The starting design is a 118-residue nanobody that sits against several loops and short stretches of strand on altronate hydrolase from Vibrio. All structures and binding outcomes described here come from computation, and none has been measured.

Target sequence: MASVILLKEDDNVLIACRELRPKEVVAMEGSEQAIEVKQPTPVGFKVARMALKKGTLIIKYGVPIGQCSADVEAGELIHTHNLRSQYIPSHQRGGHVHE

Starting nanobody: QGQLVESGGGLVQPGGSLRLSCADAGDIFSGHSFAWYRQAPGKERELVARITIVGKPNYADFVKGRFTISRDNAKSTLYLQMNSLKPEDTAMYYCARVFGSSPELNYWGQGTRVTVSA

The two are predicted to dock like this:
């Protein structure tokens, strides 16, 4: 029944559990903090958990998946228009995450 | 991404106090969790305290209420208040910006040295 879910404690994005409409106010289950959705957001897509500055690494499920390419507001859709992939240095353990 | 700059380390007698600061030169402070780690000579780097992006603290067992982690998002600064210091707290203390579940993904500061000696 939750409208958004926080996958890992340190994530700076939430995942839409259903289609979200602009100006809709949503909260994570068990949280008093509410977030106003800024754009139409399809199920499974990311919204910013808080205001994020350009250059911030986007952390999803405890993994850096890219950087903000622009400043974003809380509740803003995070997708290819404001997120660019990040190179993971080769000395780190295998596996890399891109979106 | 900006550098992390630790300060506030030094020499202190047992039972004394120090306040460590970590200034994040970048604009991304409020979007990440932070932690303090320490490393004594000849030992592995170990977690001291962690604070989430919403300000929830967690501490290593050895802290036992002696240290307090905090963050000031307006100043882009992380703090560690260390009280009741013991000789075994002697170490290099590192600020870390957390980029994932694994410490190998952290961005590390240069460290500030804390020495607790009788």
């Amino acid at each position: 029944m939750a409208s958004v879910i926080l996958l890992k404690e340190d994530d700076n994005v939430l995942i839409a559990c259903r289609e979200l409409r602009p100006k809709e106010v949503v909260a994570m289950e068990g949280s008093e903090q509410a977030i106003e959705v800024k754009q139409p957001t399809p199920v499974g897509f990311k919204v910013a958990r808080m205001a994020l500055k350009k250059g911030t690494l986007i952390i999803k499920y405890g993994v850096p998946i890219g950087q903000c390419s622009a400043d974003v507001e809380a509740g803003e859709l995070i997708h290819t228009h404001n997120l660019r992939s990040q190179y993971i240095p080769s000395h780190q353990r295998g596996g890399h995450v891109h979106e | 991404q900006g550098q992390l700059v630790e300060s506030g380390g030094g020499l202190v007698q047992p039972g004394g106090s120090l306040r460590l600061s970590c200034a994040d030169a970048g604009d991304i402070f409020s979007g990440h969790s932070f932690a303090w780690y320490r490393q004594a000579p000849g030992k592995e780097r170990e977690l001291v305290a962690r604070i989430t992006i919403v300000g929830k603290p967690n501490y290593a067992d050895f802290v036992k209420g002696r240290f307090t982690i905090s963050r000031d998002n307006a100043k882009s600064t992380l703090y560690l208040q260390m009280n009741s210091l013991k000789p075994e707290d002697t170490a290099m203390y590192y600020c870390a910006r957390v980029f994932g579940s694994s410490p190998e993904l952290n961005y590390w500061g240069q460290g500030t040295r804390v020495t607790v000696s009788a």

Residues are numbered sequentially along each chain, not by an antibody scheme. In the binder's CDR1, Asp27 rests against target Lys53, and Ile28 against target Gly55 and Thr56, while Gly31, His32 and Ser33 hydrogen-bond to target Asn12, Leu57 and Asp10, respectively. In CDR2, Thr52 meets target Glu9, and Ile53 meets target Asn12 and Met50. In CDR3, Phe99 lies on target Leu57, and Ser101 shares a backbone hydrogen bond with target Gly62.

## Round 1

What does Gly31Thr/Gly100Tyr do in the binder's CDR1 and CDR3?

Predicted affinity falls sharply. Gly31 bonds through its backbone to target Asn12, and Gly100 grazes target Ile59 and Gly62, but the variant has no reliable pose. Added side chains may crowd the interface or restrict the loops, and either mutation could be responsible.

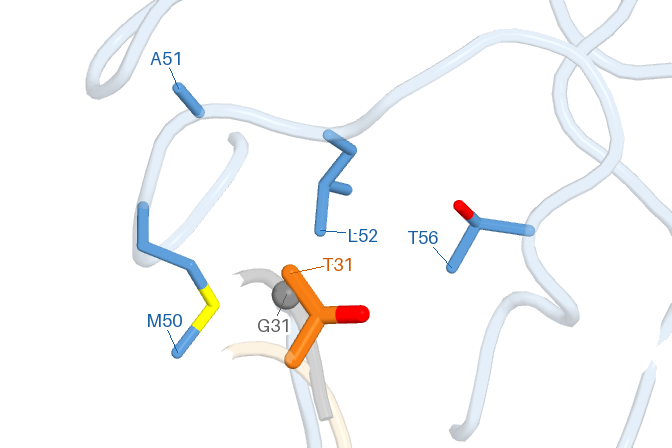
Gly31Thr beside target Met50, Ala51, Leu52 and Thr56, with the old residue gray, the new one orange and the target blue. Each close-up shows one of several predicted models, with close polar atoms joined by dashes; the discussion ignores those that don't recur across predictions.

## Round 2

How does Ser33Arg/Thr52Arg, in CDR1 and CDR2, compare with the start?

It is predicted to weaken binding greatly. Ser33 hydrogen-bonds to target Asp10 and Thr52 touches target Glu9, whereas the variant cannot be placed with confidence. Arginine complements these acids in charge, but may be too long for positions already so close to them.

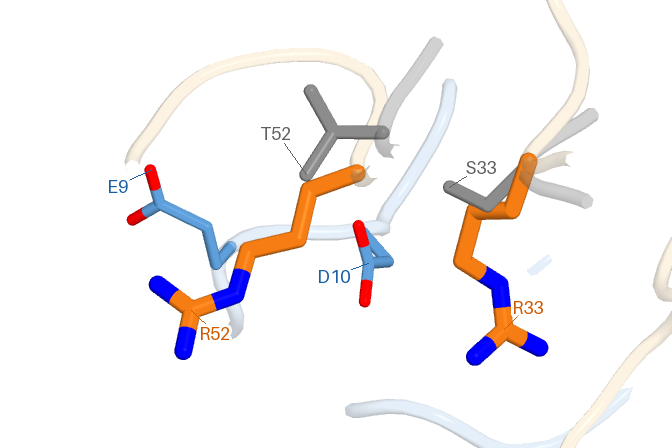
Ser33Arg/Thr52Arg with target Glu9 and Asp10.

## Round 3

What follows from Ile28Thr/Val98Phe, in CDR1 and CDR3?

Predicted affinity is lower than for the start. Ile28 lies against target Gly55 and Thr56, and Val98 just reaches target Asp10. The new pose is uncertain, so lost packing at 28 cannot be distinguished from excess bulk at 98.

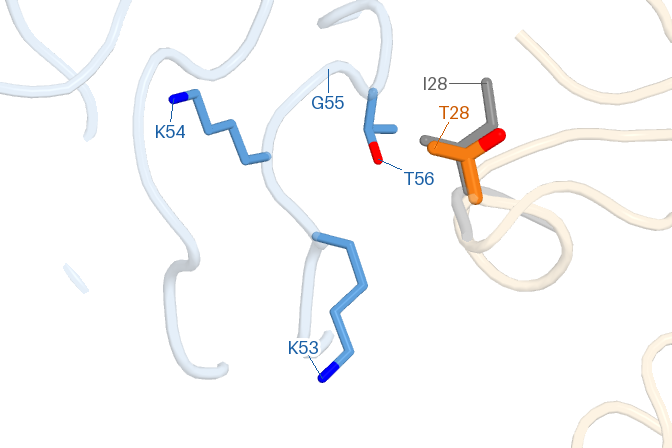
Ile28Thr near target Lys53, Lys54, Gly55 and Thr56.

## Round 4

How does Ser101Phe fare on its own in CDR3?

The mutation is predicted to impair binding. Serine pairs its backbone with that of target Gly62, and no dependable pose emerges with phenylalanine. Although that bond needs no side chain, a large ring may make the close approach harder.

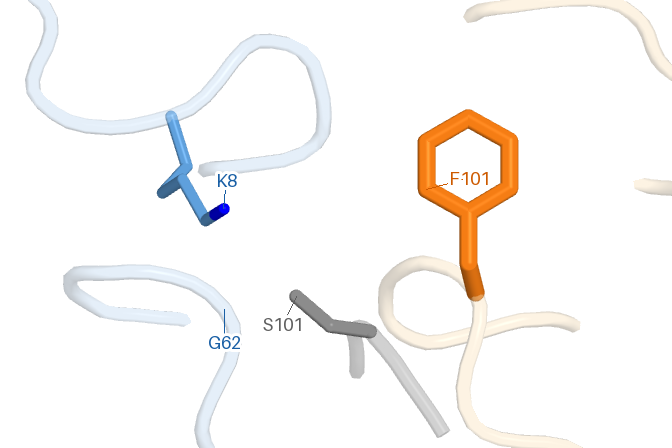
Ser101Phe, laid onto the earlier pose, with target Lys8 and Gly62.

## Round 5

What is the effect of Ile53Leu in CDR2?

Predicted affinity rises greatly, and this variant becomes the current lead. Isoleucine touches target Asn12 and Met50. Leucine keeps both and also reaches target Asp10 and Arg49 as the pose shifts. The two side chains are equal in size, so shape probably matters: branching farther from the backbone may let the loop settle more comfortably.

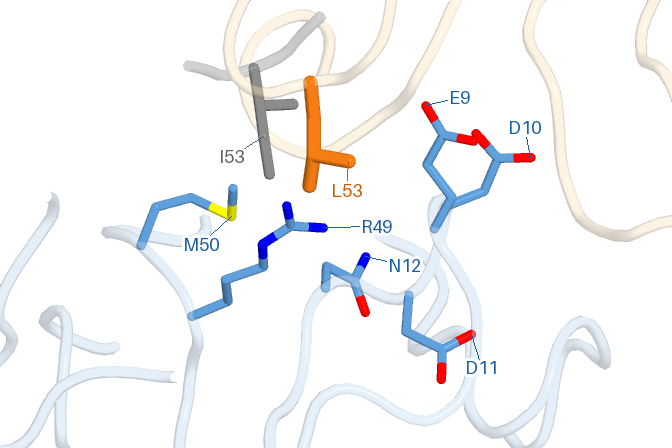
Ile53Leu among target Asp10, Asn12, Arg49 and Met50.

## Round 6

Where does Ser33Asn/Ser101Tyr, in CDR1 and CDR3, stand against the current lead?

Its predicted affinity is far lower. The serines hydrogen-bond to target Asp10 and Gly62, respectively, and their replacements leave the pose unresolved. Larger residues may disturb either close contact.

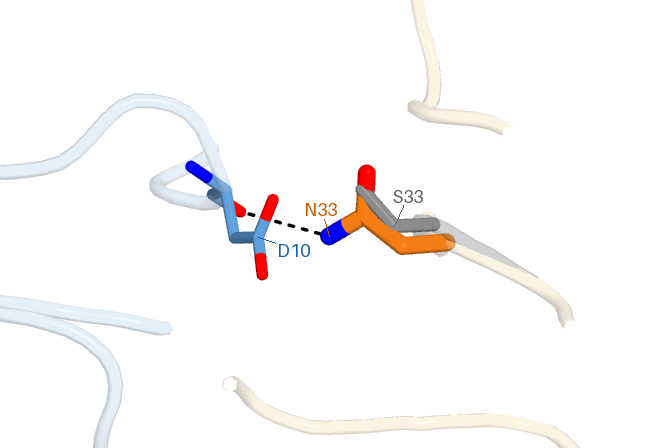
Ser33Asn beside target Asp10.

## Round 7

What happens with His32Val/Ser101Thr in the same two loops?

The pair is predicted to be very harmful. His32 lies across target Thr56, Leu57 and Ile59 and bonds to the Leu57 backbone, while Ser101 bonds to target Gly62. The variant has no trustworthy pose. Valine lacks histidine's reach and polar atoms, though the threonine may also contribute.

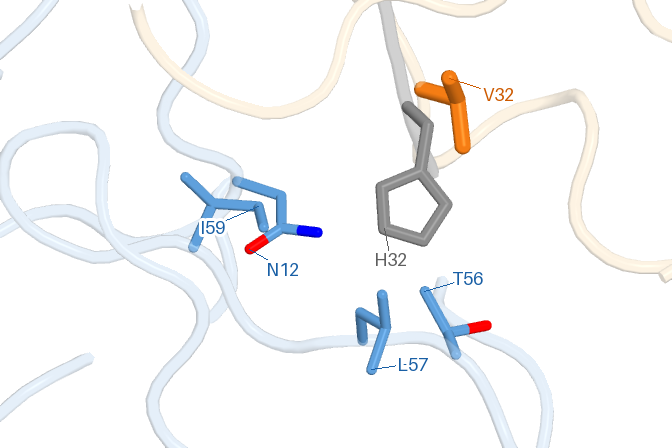
His32Val with target Asn12, Thr56, Leu57 and Ile59.

## Round 8

How does the current lead respond to Ile28Tyr/Lys56His, in CDR1 and CDR2?

Predicted affinity falls steeply. Binder Ile28 rests on target Gly55 and Thr56, whereas binder Lys56 only brushes target Glu9. Tyrosine may be too bulky against the strand, but with no reliable new pose this remains a guess.

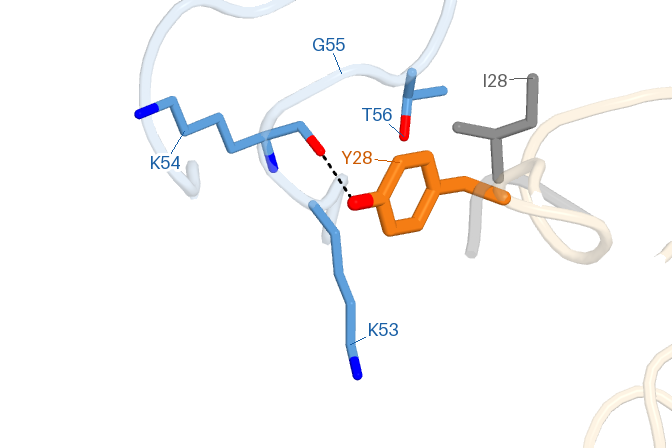
Ile28Tyr near target Lys53, Lys54, Gly55 and Thr56.

## Round 9

What does Gly31Asn do alone in CDR1?

It is predicted to be harmless but brings no gain, so it is not kept. Asparagine retains the backbone bond to target Asn12, adds hydrogen bonds to target Thr56 and the backbone of Ala51 and Lys53, and nestles against target Leu52 and Thr56. Meanwhile, binder Ile28 leaves target Gly55, and binder His32 loses its bond to target Leu57. The gains and losses may cancel.

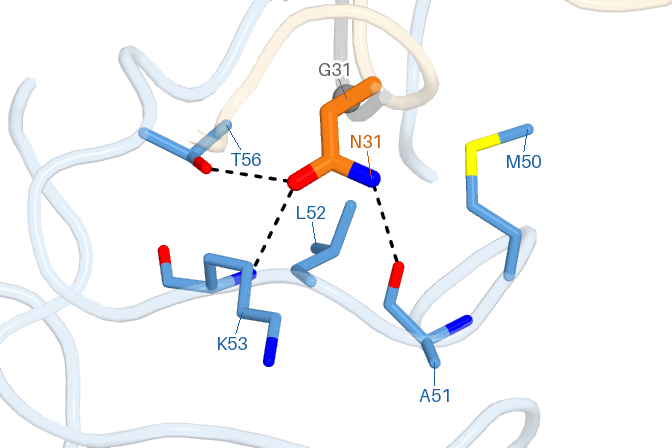
Gly31Asn among target Met50, Ala51, Leu52, Lys53 and Thr56.

## Round 10

How does Val54Thr/Lys56Tyr perform in CDR2?

It is predicted to weaken binding. Threonine, like valine, only skims target Gln33, Arg49 and Met50. Tyrosine makes no steady contact where lysine brushes target Glu9, and binder Val98 gains contact with target Asp10. These small changes do not clearly explain the result.

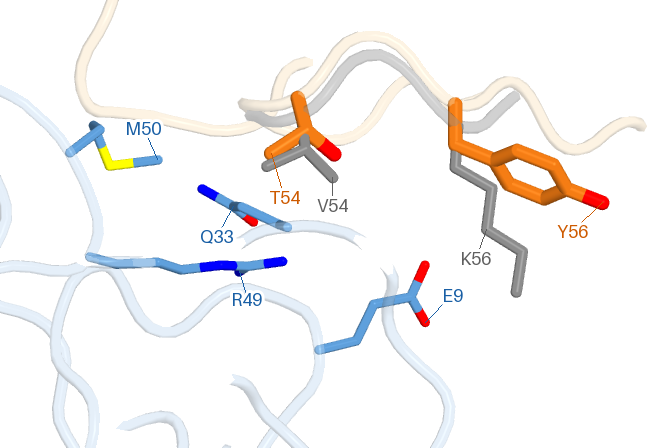
Val54Thr/Lys56Tyr with target Glu9, Gln33, Arg49 and Met50.

## Round 11

What comes of Leu53His/Leu105Glu, in CDR2 and CDR3?

Predicted affinity is much lower. Leu53 fits against target Asp10, Asn12, Arg49 and Met50, and Leu105 lightly touches target Gly62 and Pro64. The variant cannot be positioned reliably. Polar replacements could spoil nonpolar contact at either site.

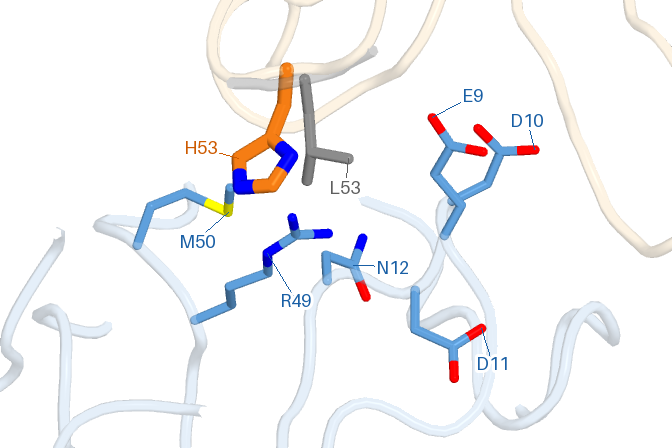
Leu53His, laid onto the earlier pose, with target Asp10, Asn12, Arg49 and Met50.

## Round 12

How does His32Ile/Leu53Ile fare in CDR1 and CDR2?

It is predicted to impair binding severely. With the pose uncertain, neither His32's hold on the target strand nor Leu53's fit near target Met50 has a clear counterpart. Position 53 reverts to the residue disfavored in round 5, so the separate cost of replacing histidine is unknown.

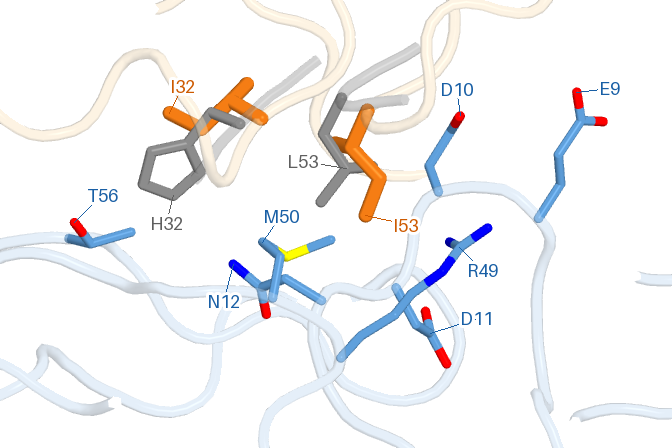
His32Ile/Leu53Ile with target Asp10, Asn12, Arg49, Met50 and Thr56.

## Round 13

What happens with Arg50Lys/Val54Asp in CDR2?

The pair is predicted to strengthen binding and joins Leu53 in the current lead. Binder Arg50 forms a salt bridge with target Asp10, whereas lysine bridges both Glu9 and Asp10. Asp54 turns valine's glancing contact into a salt bridge with target Arg49, although binder Ser33 loses its packing against target Asp10. Better charge pairing is a likely explanation, but neither mutation can be credited alone.

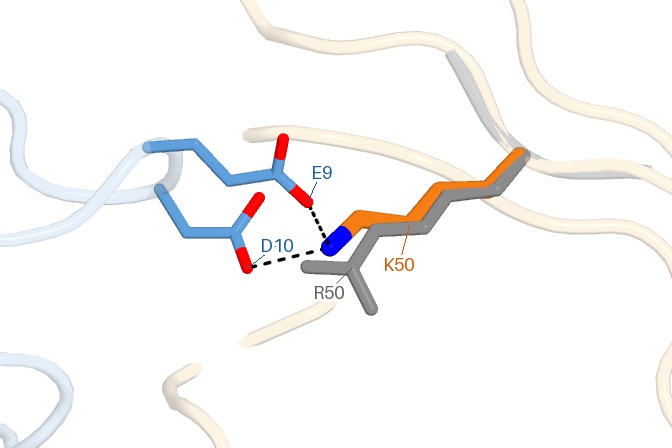
Arg50Lys with target Glu9 and Asp10, the old binder laid onto the new pose.

## Round 14

What is the effect of His32Glu/Val98Ser, in CDR1 and CDR3?

Predicted affinity falls a long way. His32 lies along target Thr56, Leu57 and Ile59, and Val98 grazes target Asp10, but the variant finds no convincing pose. A carboxylate may suit that largely nonpolar strand poorly, though serine's share is unknown.

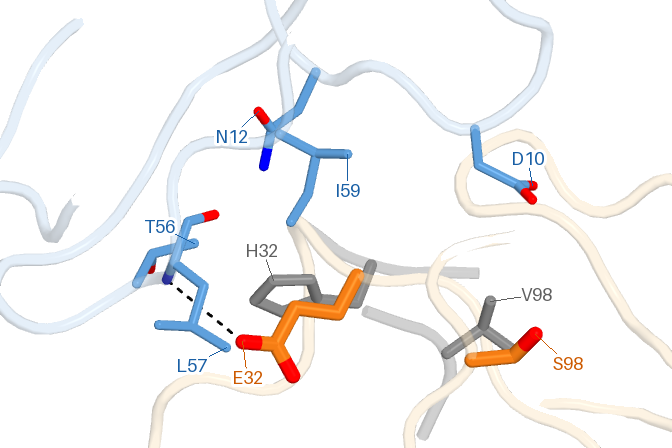
His32Glu/Val98Ser with target Asp10, Asn12, Thr56, Leu57 and Ile59.

## Round 15

How does Gly100Phe, in CDR3, compare with the current lead?

This mutation is predicted to be very harmful. Glycine sits just within reach of target Asp10, Ile59 and Gly62. Phenylalanine presses on that Asp10 and the pose shifts, costing binder Lys50 its bridge to Asp10 and binder Ser101 its bond to target Gly62. There seems to be too little room for a ring, which also fits the tyrosine in round 1.

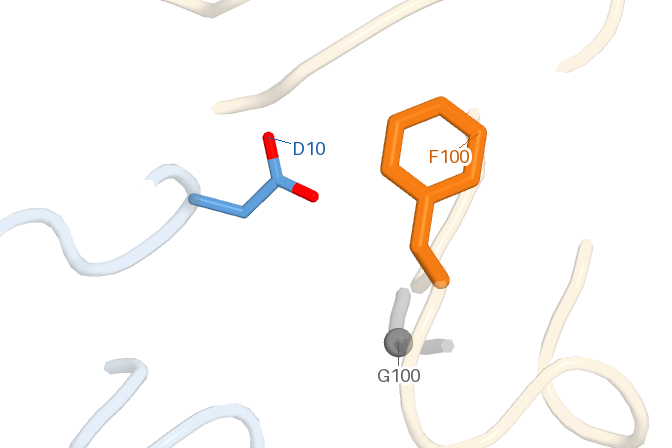
Gly100Phe beside target Asp10, the old binder laid onto the new pose.

## Round 16

What follows from Ile28Thr/Phe99Asn, in CDR1 and CDR3?

Predicted affinity is higher, and both mutations enter the current lead. Thr28 keeps target Thr56 but gives up Gly55, and Asn99 keeps target Leu57 but gives up Ile59. Binder Ser33 and Val98 gain packing against target Asp10, while binder His32 loses target Ile59 and its bond to Leu57. This mixed exchange does not readily explain the gain. Threonine's acceptance here does suggest that Val98Phe is the burden in round 3.

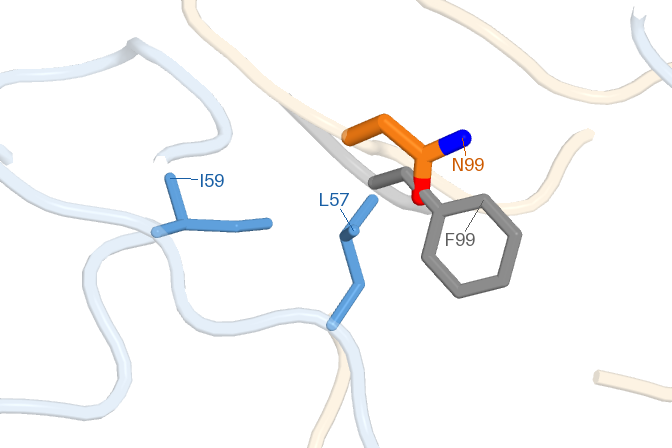
Phe99Asn with target Leu57 and Ile59.

## Round 17

What does Leu53Pro/Asn99Leu do in CDR2 and CDR3?

Predicted affinity is about unchanged, and the current lead stays. Leu53 now touches target Asn12, Arg49 and Met50, of which proline keeps only Met50. Leu99 meets target Leu57 as asparagine does, and binder His32 regains target Ile59. The mutations may offset each other, or avoiding isoleucine's shape at 53 may matter more than leucine's extra contacts.

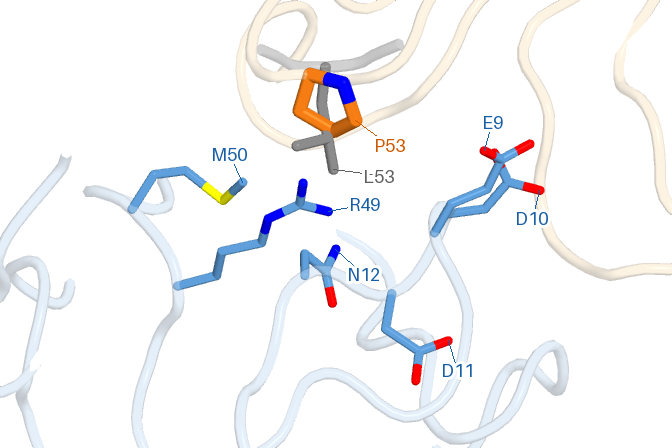
Leu53Pro among target Asp10, Asn12, Arg49 and Met50.

## Round 18

How does Thr28Asn/Ser101Leu perform in CDR1 and CDR3?

It is predicted to impair binding. Asn28 touches target Thr56 as threonine does, and Leu101 keeps the backbone bond to target Gly62 while adding packing against target Lys8 and Gly62. The contacts leave the decline unexplained.

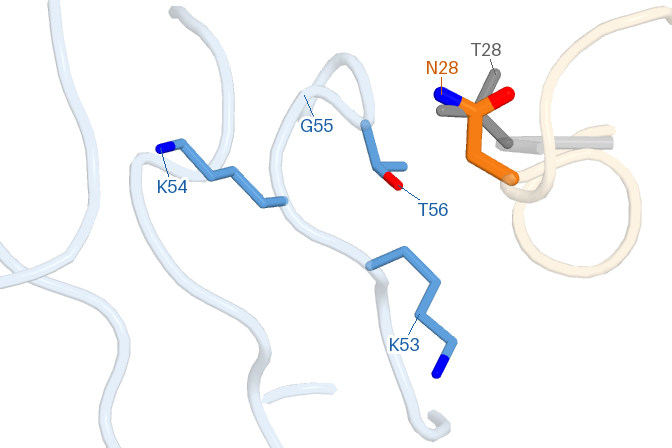
Thr28Asn near target Lys53, Lys54, Gly55 and Thr56.

## The resulting design

The best design overall is that of round 16, carrying Ile28Thr/Arg50Lys/Ile53Leu/Val54Asp/Phe99Asn. Its predicted affinity is far higher than that of the start, and its interface is modelled with confidence.

Final nanobody: QGQLVESGGGLVQPGGSLRLSCADAGDTFSGHSFAWYRQAPGKERELVAKITLDGKPNYADFVKGRFTISRDNAKSTLYLQMNSLKPEDTAMYYCARVNGSSPELNYWGQGTRVTVSA

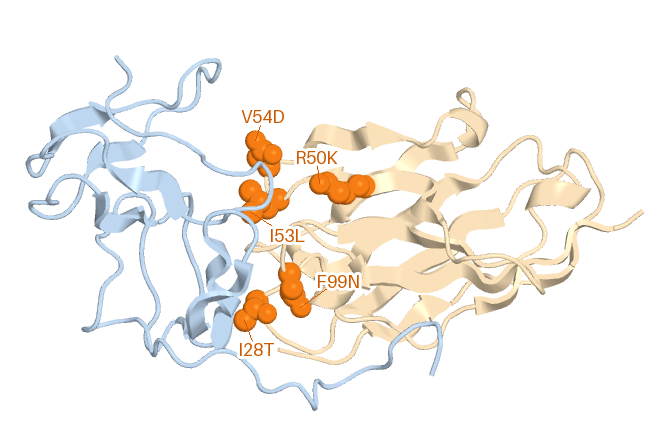
The final complex, with the target pale blue, the binder pale orange and side chains that differ from the start as orange spheres.

## What this target wants

The predictions favor a CDR2 that matches the target's loops in shape and charge. Leucine at binder position 53, against target Asn12, Arg49 and Met50, has the clearest support. Lys50 and Asp54 are favored as a pair, the lysine facing target Glu9 and Asp10 and the aspartate facing target Arg49. Compact Ser33, Thr52 and Val98 complete the fit around the two target acids.

Along the target's Thr56 and Leu57, the favored binder keeps His32 and combines Thr28 with Asn99, so position 99 needs no aromatic ring. Every replacement of His32 is predicted to weaken binding greatly, though always alongside another mutation. Binder Gly31 and Ser101 supply backbone bonds to target Asn12 and Gly62, with asparagine tolerated at 31, while binder Asp27 and Leu105 rest on target Lys53 and Pro64.

The predictions argue against isoleucine at binder position 53 and aromatic rings at 100 or 101. Less directly, they disfavor larger side chains at 33, 52 and 98, even arginines at 33 and 52 whose charge looks complementary.